# Recognition of a SiaC family protein by a minibinder

The surface covered by this binder, on a SiaC family regulatory phosphoprotein domain-containing protein from Bacteroidota, had mixed chemistry. A glutamate-rich helix carried a patch of nonpolar side chains, a neighbouring helix offered a lysine among aromatic rings, and a loop led into that helix.

Target sequence: MKSYSVNGTLVSPAVDFNIETRVLEISGYSRPENVRDFYFPLIQWLDDLNVFLVNNRSLNVSIEPFTFKFKFIYFNSSSAKFIYDIIIMLNNFQKDGFPMKIYWYYDADDDELREAGEELSDMANVPFFYVESKRE

Starting sequence of the 94-residue minibinder: QRRPLTPAEQRLLDIQMELAEAFLKRRNGDDDDEDEEEDALFAYRITMRVKIRRNAEKINNMTDEEVAAYAQSPEMQATMEKLLSGEARFLKER

Computed backbone of the complex, before any changes:
């Protein structure tokens, strides 16, 4: 199973899914021209990871936790559904016995971003850790 | 856990979800996939909940009649159309 990365742009997030460190991160701006084309490969990769972990469960004596970090500066309404789908997939990792810590980052002066995280967490019934970021 | 929406806030949300569903049925011309409409309405619900909570003081000082009128106001209509077209900024209004 290989790590997955995408460079960020002014309209699409940076993605850094690192198998070796077990840190999965999506960051930056999300208003891609084709939101499905951007998010489906991410969703497919996460599904492939789940399948890989299930197929190799008997080979692991101890499963170290994965960390998933939502580090958006901004996301539009069309992105929100796919973000929710990712959250549901992360919950399924936890239900399958694979520890997953979920972090929602927000700028200190962006209460609306924090509140969006809280709404998504509440709707998915999936708890997050909230991390306040400083802007320089 | 987020606080529950107040009755006025919930009423506004309910009306907005009905208007959004009607808008999608009218504006799509030929029928889009049911899943695509469900995705759009889901995203709209999340967005609208955030916006309603941020405008709580105004909404909670409205009567039932004022909430219904506000839900159909040009301001709310424009917000709805932007969000459902996928062009609107979701969270930062700076």

Helix 2 of the binder lay across this surface. Its Phe42 and Ile46 met target Met123, its Asp39 paired with target Lys81, and its Arg49, Arg53 and Arg54 engaged the acidic helix. The binder's N-terminal loop also reached that helix, while its C-terminal loop ran beside target Tyr74 to Ser77.

All structures and effects on binding were computed, not measured. Each step was made on, and compared with, the parent sequence, meaning the best design up to that point.

## 1. R2Y

R2Y, in the N-terminal loop, was predicted to impair binding. Binder Arg2 had formed salt bridges with target Glu118 and Glu119 and a hydrogen bond to the backbone of Glu115. The variant could not be placed reliably, so a poor fit of the rigid ring was only a possible explanation.

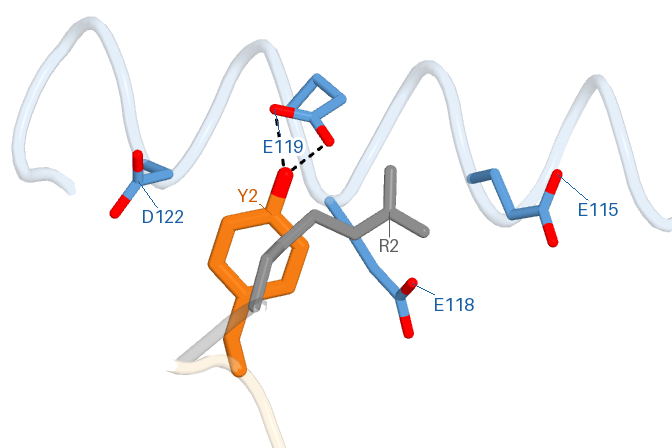
R2Y, with the old side chain in gray, the new one in orange, and target Glu115, Glu118, Glu119 and Asp122 in blue. Dashes in these pictures mark polar contacts in a single prediction; the text follows the consensus of the predictions, so the two can differ.

## 2. R53N/L91Y

The double mutation R53N/L91Y underperformed in silico. In helix 2, Arg53 had paired with target Glu119, while Leu91 in the C-terminal loop had rested against target Phe75, Glu112 and Leu113. Short, neutral asparagine cannot form a salt bridge, but no dependable complex emerged and neither mutation could be singled out.

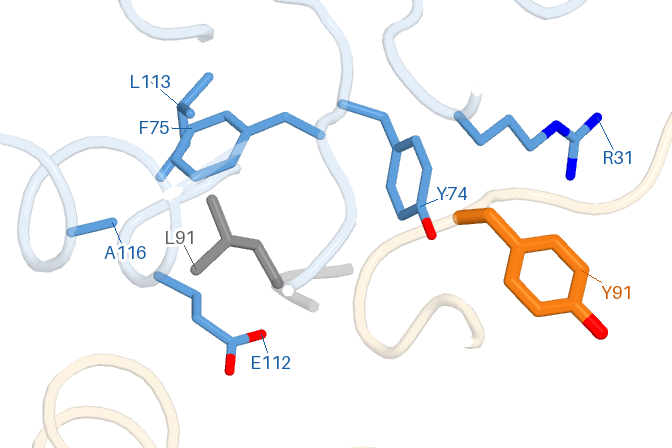
L91Y, superimposed on the parent's pose, near target Phe75, Glu112 and Leu113.

## 3. E93N

E93N left predicted binding about the same. Neither residue at this C-terminal loop position held a lasting contact with the target. The binder shifted, separating its Arg89 from target Tyr74 and its Leu91 from target Leu113, apparently at little cost.

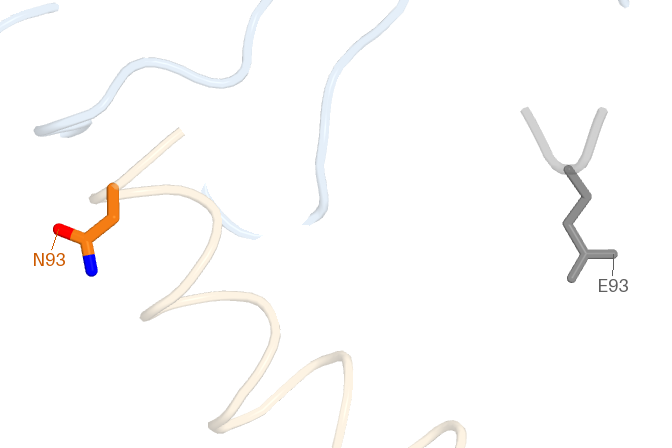
E93N, with the parent superimposed on the new pose and no target residue close enough to draw.

## 4. D39Y/A43H

Together, D39Y/A43H in helix 2 were predicted to impair binding severely. Binder Asp39 had formed a salt bridge with target Lys81, and binder Ala43 had sat against target Ser77. Histidine may have been too large for a space occupied by a methyl group, although the variant gave no trustworthy structure in which to check this.

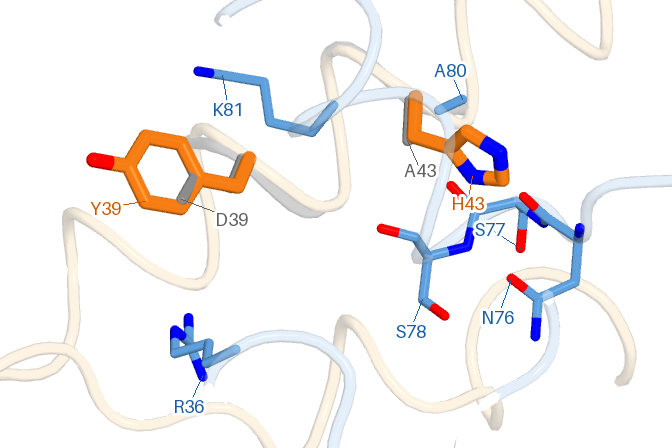
D39Y/A43H, overlaid on the parent's pose, with target Arg36, Ser77, Ala80 and Lys81.

## 5. A88G

The loop mutation A88G was neutral in silico. Alanine had only grazed target Tyr74, Asn76 and Ser77, and glycine still brushed Asn76 and Ser77, so there was little packing to lose. A new salt bridge between binder Arg54 and target Glu112 brought no evident benefit.

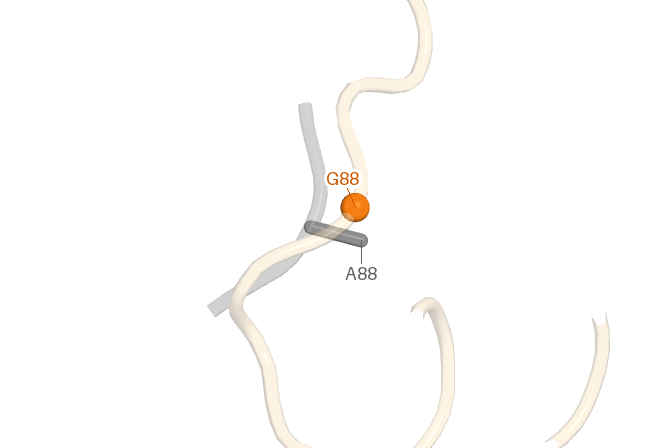
A88G, with no target residue near enough to be shown.

## 6. V50R/G86S

V50R/G86S underperformed the parent sequence in silico. Val50 in helix 2 had lain against target Glu115 and Glu119, and binder loop residue Gly86 had skimmed target Asn76 and Ser77. The variant's placement was uncertain. Glutamates have nonpolar stems as well as charged tips, and a compact valine may have suited those stems better, but the serine could also have been responsible.

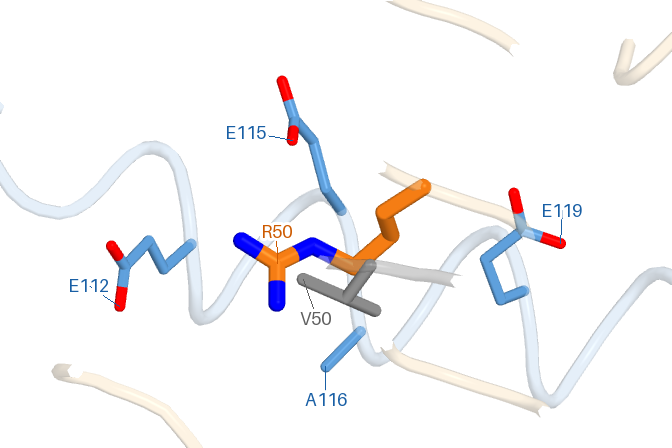
V50R among target Glu112, Glu115, Ala116 and Glu119.

## 7. F90T

Predicted binding was essentially unchanged by F90T. In the C-terminal loop, Phe90 had touched target Phe75, Asn76, Ser77 and Ala80, whereas the smaller threonine reached only Phe75. Binder Arg54 gained a salt bridge to target Glu112. The ring's broad contact thus appeared dispensable in this parent.

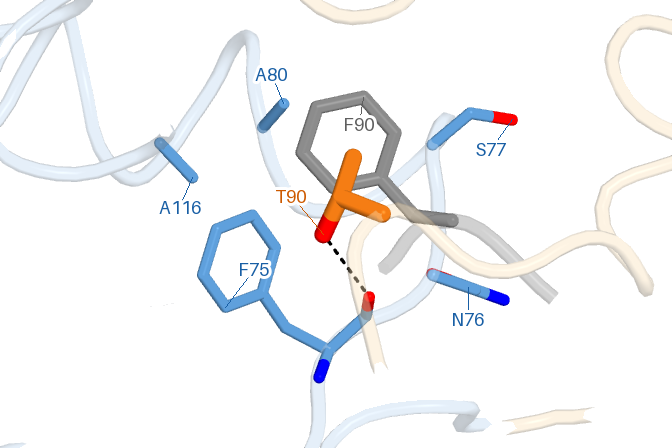
F90T beside target Phe75, Asn76, Ser77 and Ala80.

## 8. F90Y

F90Y also matched the parent sequence in silico. Tyrosine, though only a hydroxyl larger than phenylalanine, kept no persistent target contact, and binder Leu91 parted from target Leu113. This again suggested that the interface depended little on the original ring.

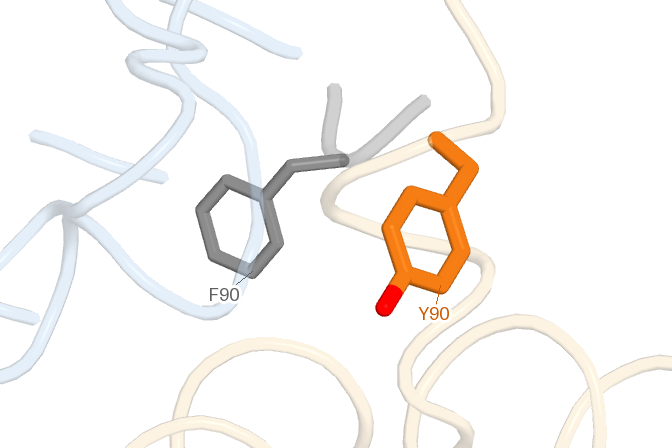
F90Y, with the parent overlaid on the new pose and no target residue within drawing range.

## 9. D39Y

On its own, D39Y had no appreciable effect on predicted binding. The salt bridge to target Lys81 gave way to packing against Lys81 and Phe82, plausibly an even exchange. The large loss in step 4 therefore pointed to A43H, alone or in combination with the tyrosine.

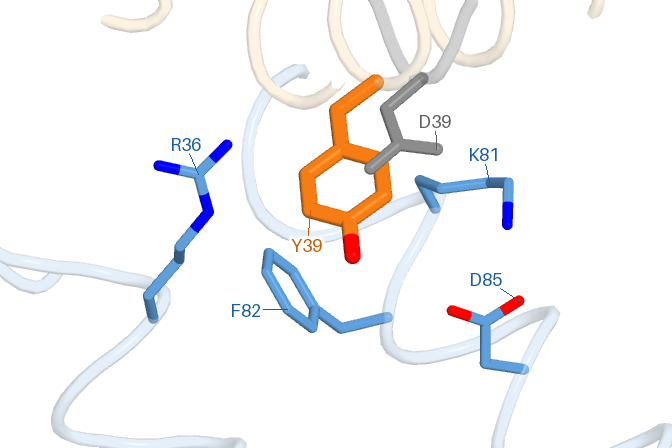
D39Y with target Arg36, Lys81, Phe82 and Asp85.

## 10. Q1M

At the N-terminus, Q1M made little difference in silico. Glutamine and methionine alike made only glancing contact with target Asp122, so the more hydrophobic side chain apparently found nothing to bury itself against. As in step 3, binder Arg89 left target Tyr74 and binder Leu91 left target Leu113.

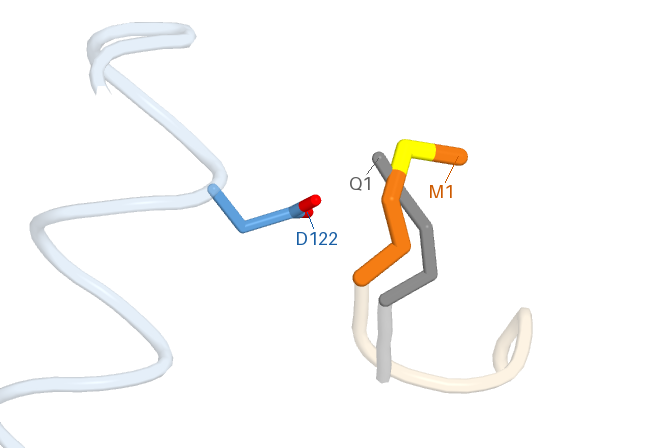
Q1M near target Asp122.

## 11. R89H/E93S

The loop mutations R89H/E93S left predicted binding level with the parent's. His89 preserved the arginine's packing against target Tyr74 and added a hydrogen bond to it, while binder position 93 remained disengaged. An exposed hydrogen bond competes with water, which may explain why this one added little.

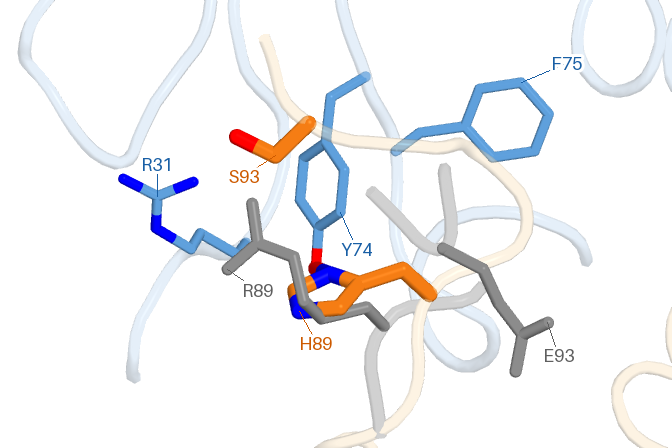
R89H/E93S with target Arg31, Tyr74 and Phe75.

## 12. R2K

R2K was predicted to impair binding. Lysine retained the charge with which Arg2 had engaged target Glu118 and Glu119, yet no well-defined complex resulted. Positive charge alone was evidently insufficient here, and side-chain shape may have mattered more.

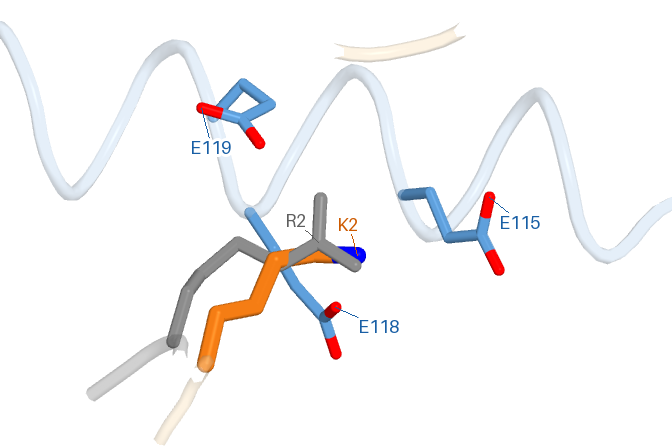
R2K, placed on the parent's pose, with target Glu115, Glu118 and Glu119.

## 13. I46L/R89G

I46L/R89G outperformed the starting design by a wide margin in silico and became the parent sequence. In helix 2, Leu46 kept isoleucine's contacts with target Leu120 and Met123 and also reached Glu119. In the loop, Gly89 gave up the contact with target Tyr74. Elsewhere, binder Phe42 now met target Leu120, binder Arg49 met target Met123, and binder Glu93 paired with target Arg31.

Moving the side-chain branch one carbon outward may have seated the helix more closely on the nonpolar patch, and glycine may have freed the loop. Neither mutation was tested alone.

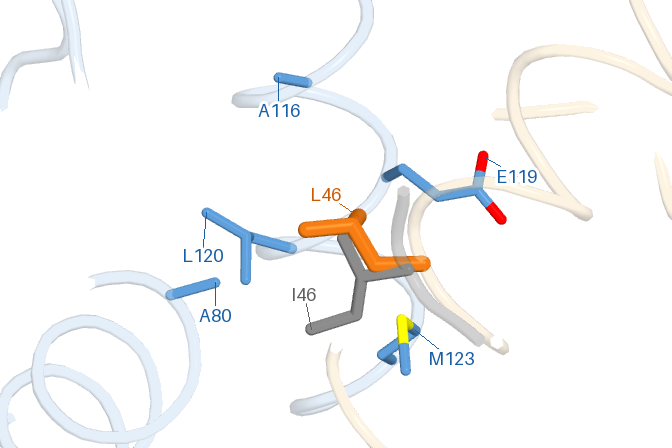
I46L against target Ala116, Glu119, Leu120 and Met123.

## 14. L91E

L91E performed on a par with the new parent in silico and was not retained. Leucine had packed against target Tyr74, Phe75 and Glu112, whereas glutamate only skirted the surface. Binder Val50's helix aside, the rearrangement involved the C-terminal region: backbone hydrogen bonds formed from binder Leu83 and Ala88 to target Ser77, and from binder Phe90 to target Phe75. These may have offset the lost packing of Leu91 and Phe90 and a lost hydrogen bond between binder Lys92 and target Glu112.

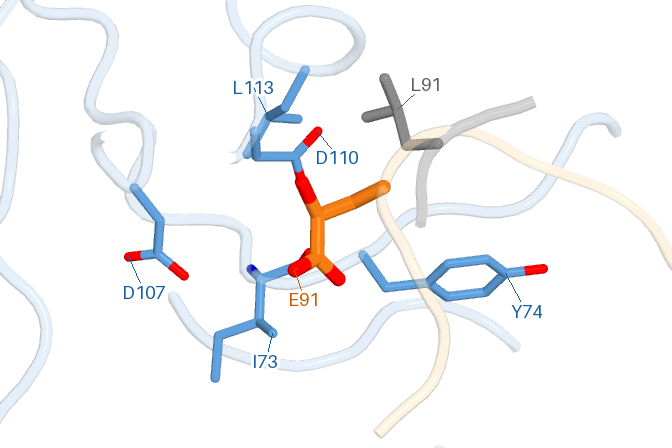
L91E, with the parent superimposed on the new pose, near target Ile73, Tyr74, Asp110 and Leu113.

## 15. R2L

R2L was predicted to improve binding and was carried forward. Leucine surrendered the salt bridges to target Glu118 and Glu119 but still lay against both residues and extended to Asp122. Binder Arg94 also came close to the like charge of target Arg135. Nonpolar contact along the acidic side chains seemed to serve better than exposed ion pairs. Tyrosine and lysine had not achieved this, although they were tested in an earlier parent.

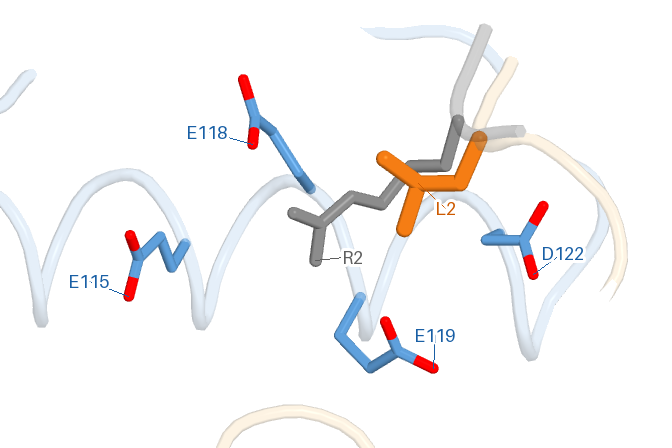
R2L alongside target Glu118, Glu119 and Asp122.

## 16. E87G/L91G

The pair E87G/L91G outperformed its parent in silico, and both mutations were kept. Binder position 87 had no stable target contact before or after, and Gly91 lost leucine's packing against target Tyr74, Phe75, Glu112 and Leu113. However, binder Ala88, Phe90 and Lys92 formed main-chain hydrogen bonds with the main chain of target Ser77, Phe75 and Ile73, respectively, an alternating pattern like that of paired strands.

Hydrogen bonds from binder Lys92 to target Glu112 and from binder Arg94 to target Arg31 disappeared, as did the close approach of Arg94 to target Arg135. Added flexibility may have let the loop align its backbone and escape that repulsion.

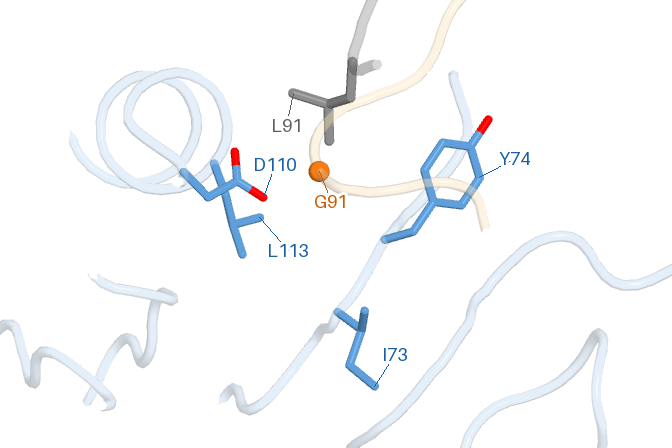
L91G, with the parent overlaid on the new pose, beside target Ile73, Tyr74, Asp110 and Leu113.

## 17. L2R/E93F

L2R/E93F was predicted to impair binding. Arg2 recovered its salt bridges to target Glu118 and Glu119 but lost touch with Asp122. At binder position 93, phenylalanine stayed against target Tyr74 and replaced a backbone hydrogen bond to target Arg31 with packing. Reversing step 15 probably contributed to the loss, while the share of E93F remained unknown.

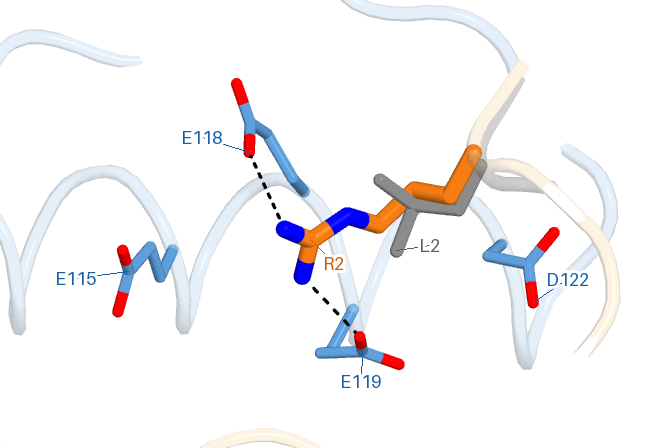
L2R with target Glu115, Glu118, Glu119 and Asp122.

## 18. R49S/V50K

In helix 2, R49S/V50K underperformed heavily in silico. Arg49 had packed against target Glu119 and Met123 and formed salt bridges with Glu119 and Asp122, whereas serine offered only a hydrogen bond to Glu119. Lys50 paired with target Glu112 and still touched Glu115, but lost valine's contact with Glu119. Binder Lys92 also met target Asp109. The new contacts apparently could not replace the combined packing and charge pairing around target Glu119.

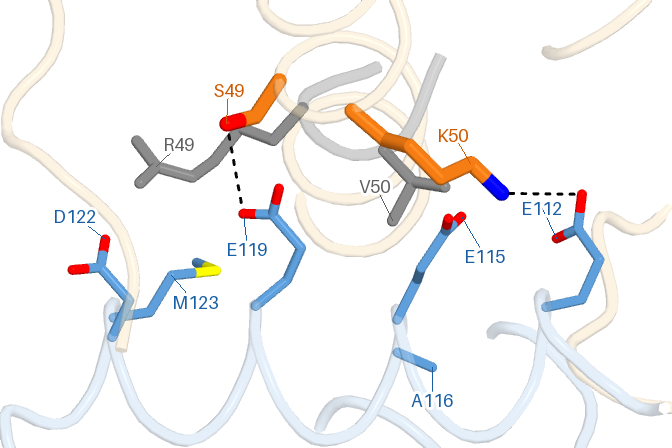
R49S/V50K facing target Glu112, Glu115, Glu119, Asp122 and Met123.

## 19. D39E/L83V

D39E/L83V was predicted to improve binding and was adopted. In this parent, Asp39 of helix 2 had paired with target Arg36 and lain against Lys81. Glutamate, longer by a methylene group, kept those contacts and also reached target Phe82. In helix 4, Val83 made a backbone hydrogen bond to target Ser77, which Leu83 had by then lost.

Binder Glu38 gained packing and a salt bridge with target Lys81, and binder Leu2 gained a backbone hydrogen bond to target Asp122. Such dispersed gains suggested a subtle reseating of the binder, attributable to neither mutation alone.

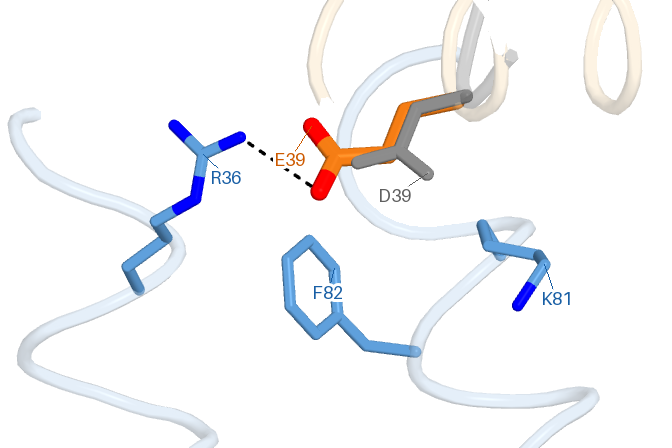
D39E with target Arg36, Lys81 and Phe82.

## The final design

The best design came from step 19. It carried R2L/D39E/I46L/L83V/E87G/R89G/L91G, far outperformed the starting design in silico, and had a confidently modelled interface.

Final sequence: QLRPLTPAEQRLLDIQMELAEAFLKRRNGDDDDEDEEEEALFAYRLTMRVKIRRNAEKINNMTDEEVAAYAQSPEMQATMEKVLSGGAGFGKER

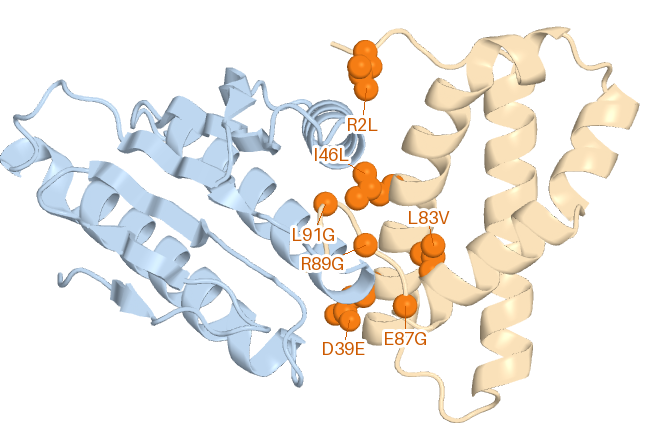
The whole final complex, with the target in pale blue, the binder in pale orange, and side chains that differ from the start as orange spheres.

## What the target asked of a binder

The predictions favored a helix with a nonpolar centre and charged flanks. Binder Phe42 and Leu46 covered target Leu120 and Met123. On one side, binder Arg49, Arg53 and Arg54 paired with the acidic helix at target Glu115, Glu119 and Asp122. On the other, binder Glu36, Glu38 and Glu39 complemented target Arg36 and Lys81.

At the edges, the predictions favored leucine at binder position 2, valine at 83 in company with Glu39, and a glycine-rich C-terminal loop whose backbone bonded to target Ile73, Phe75 and Ser77. Most side-chain changes in that loop made little difference when tested alone.

The models disfavored tyrosine or lysine at binder position 2. With less certainty, because the mutations came in pairs, they also argued against bulk in place of Ala43, long basic residues in place of Val50, and short neutral residues in place of Arg49 or Arg53. Even against the acidic helix, the favored side chain depended on position: arginine at 49 and 53, but a compact aliphatic group at 2 and 50.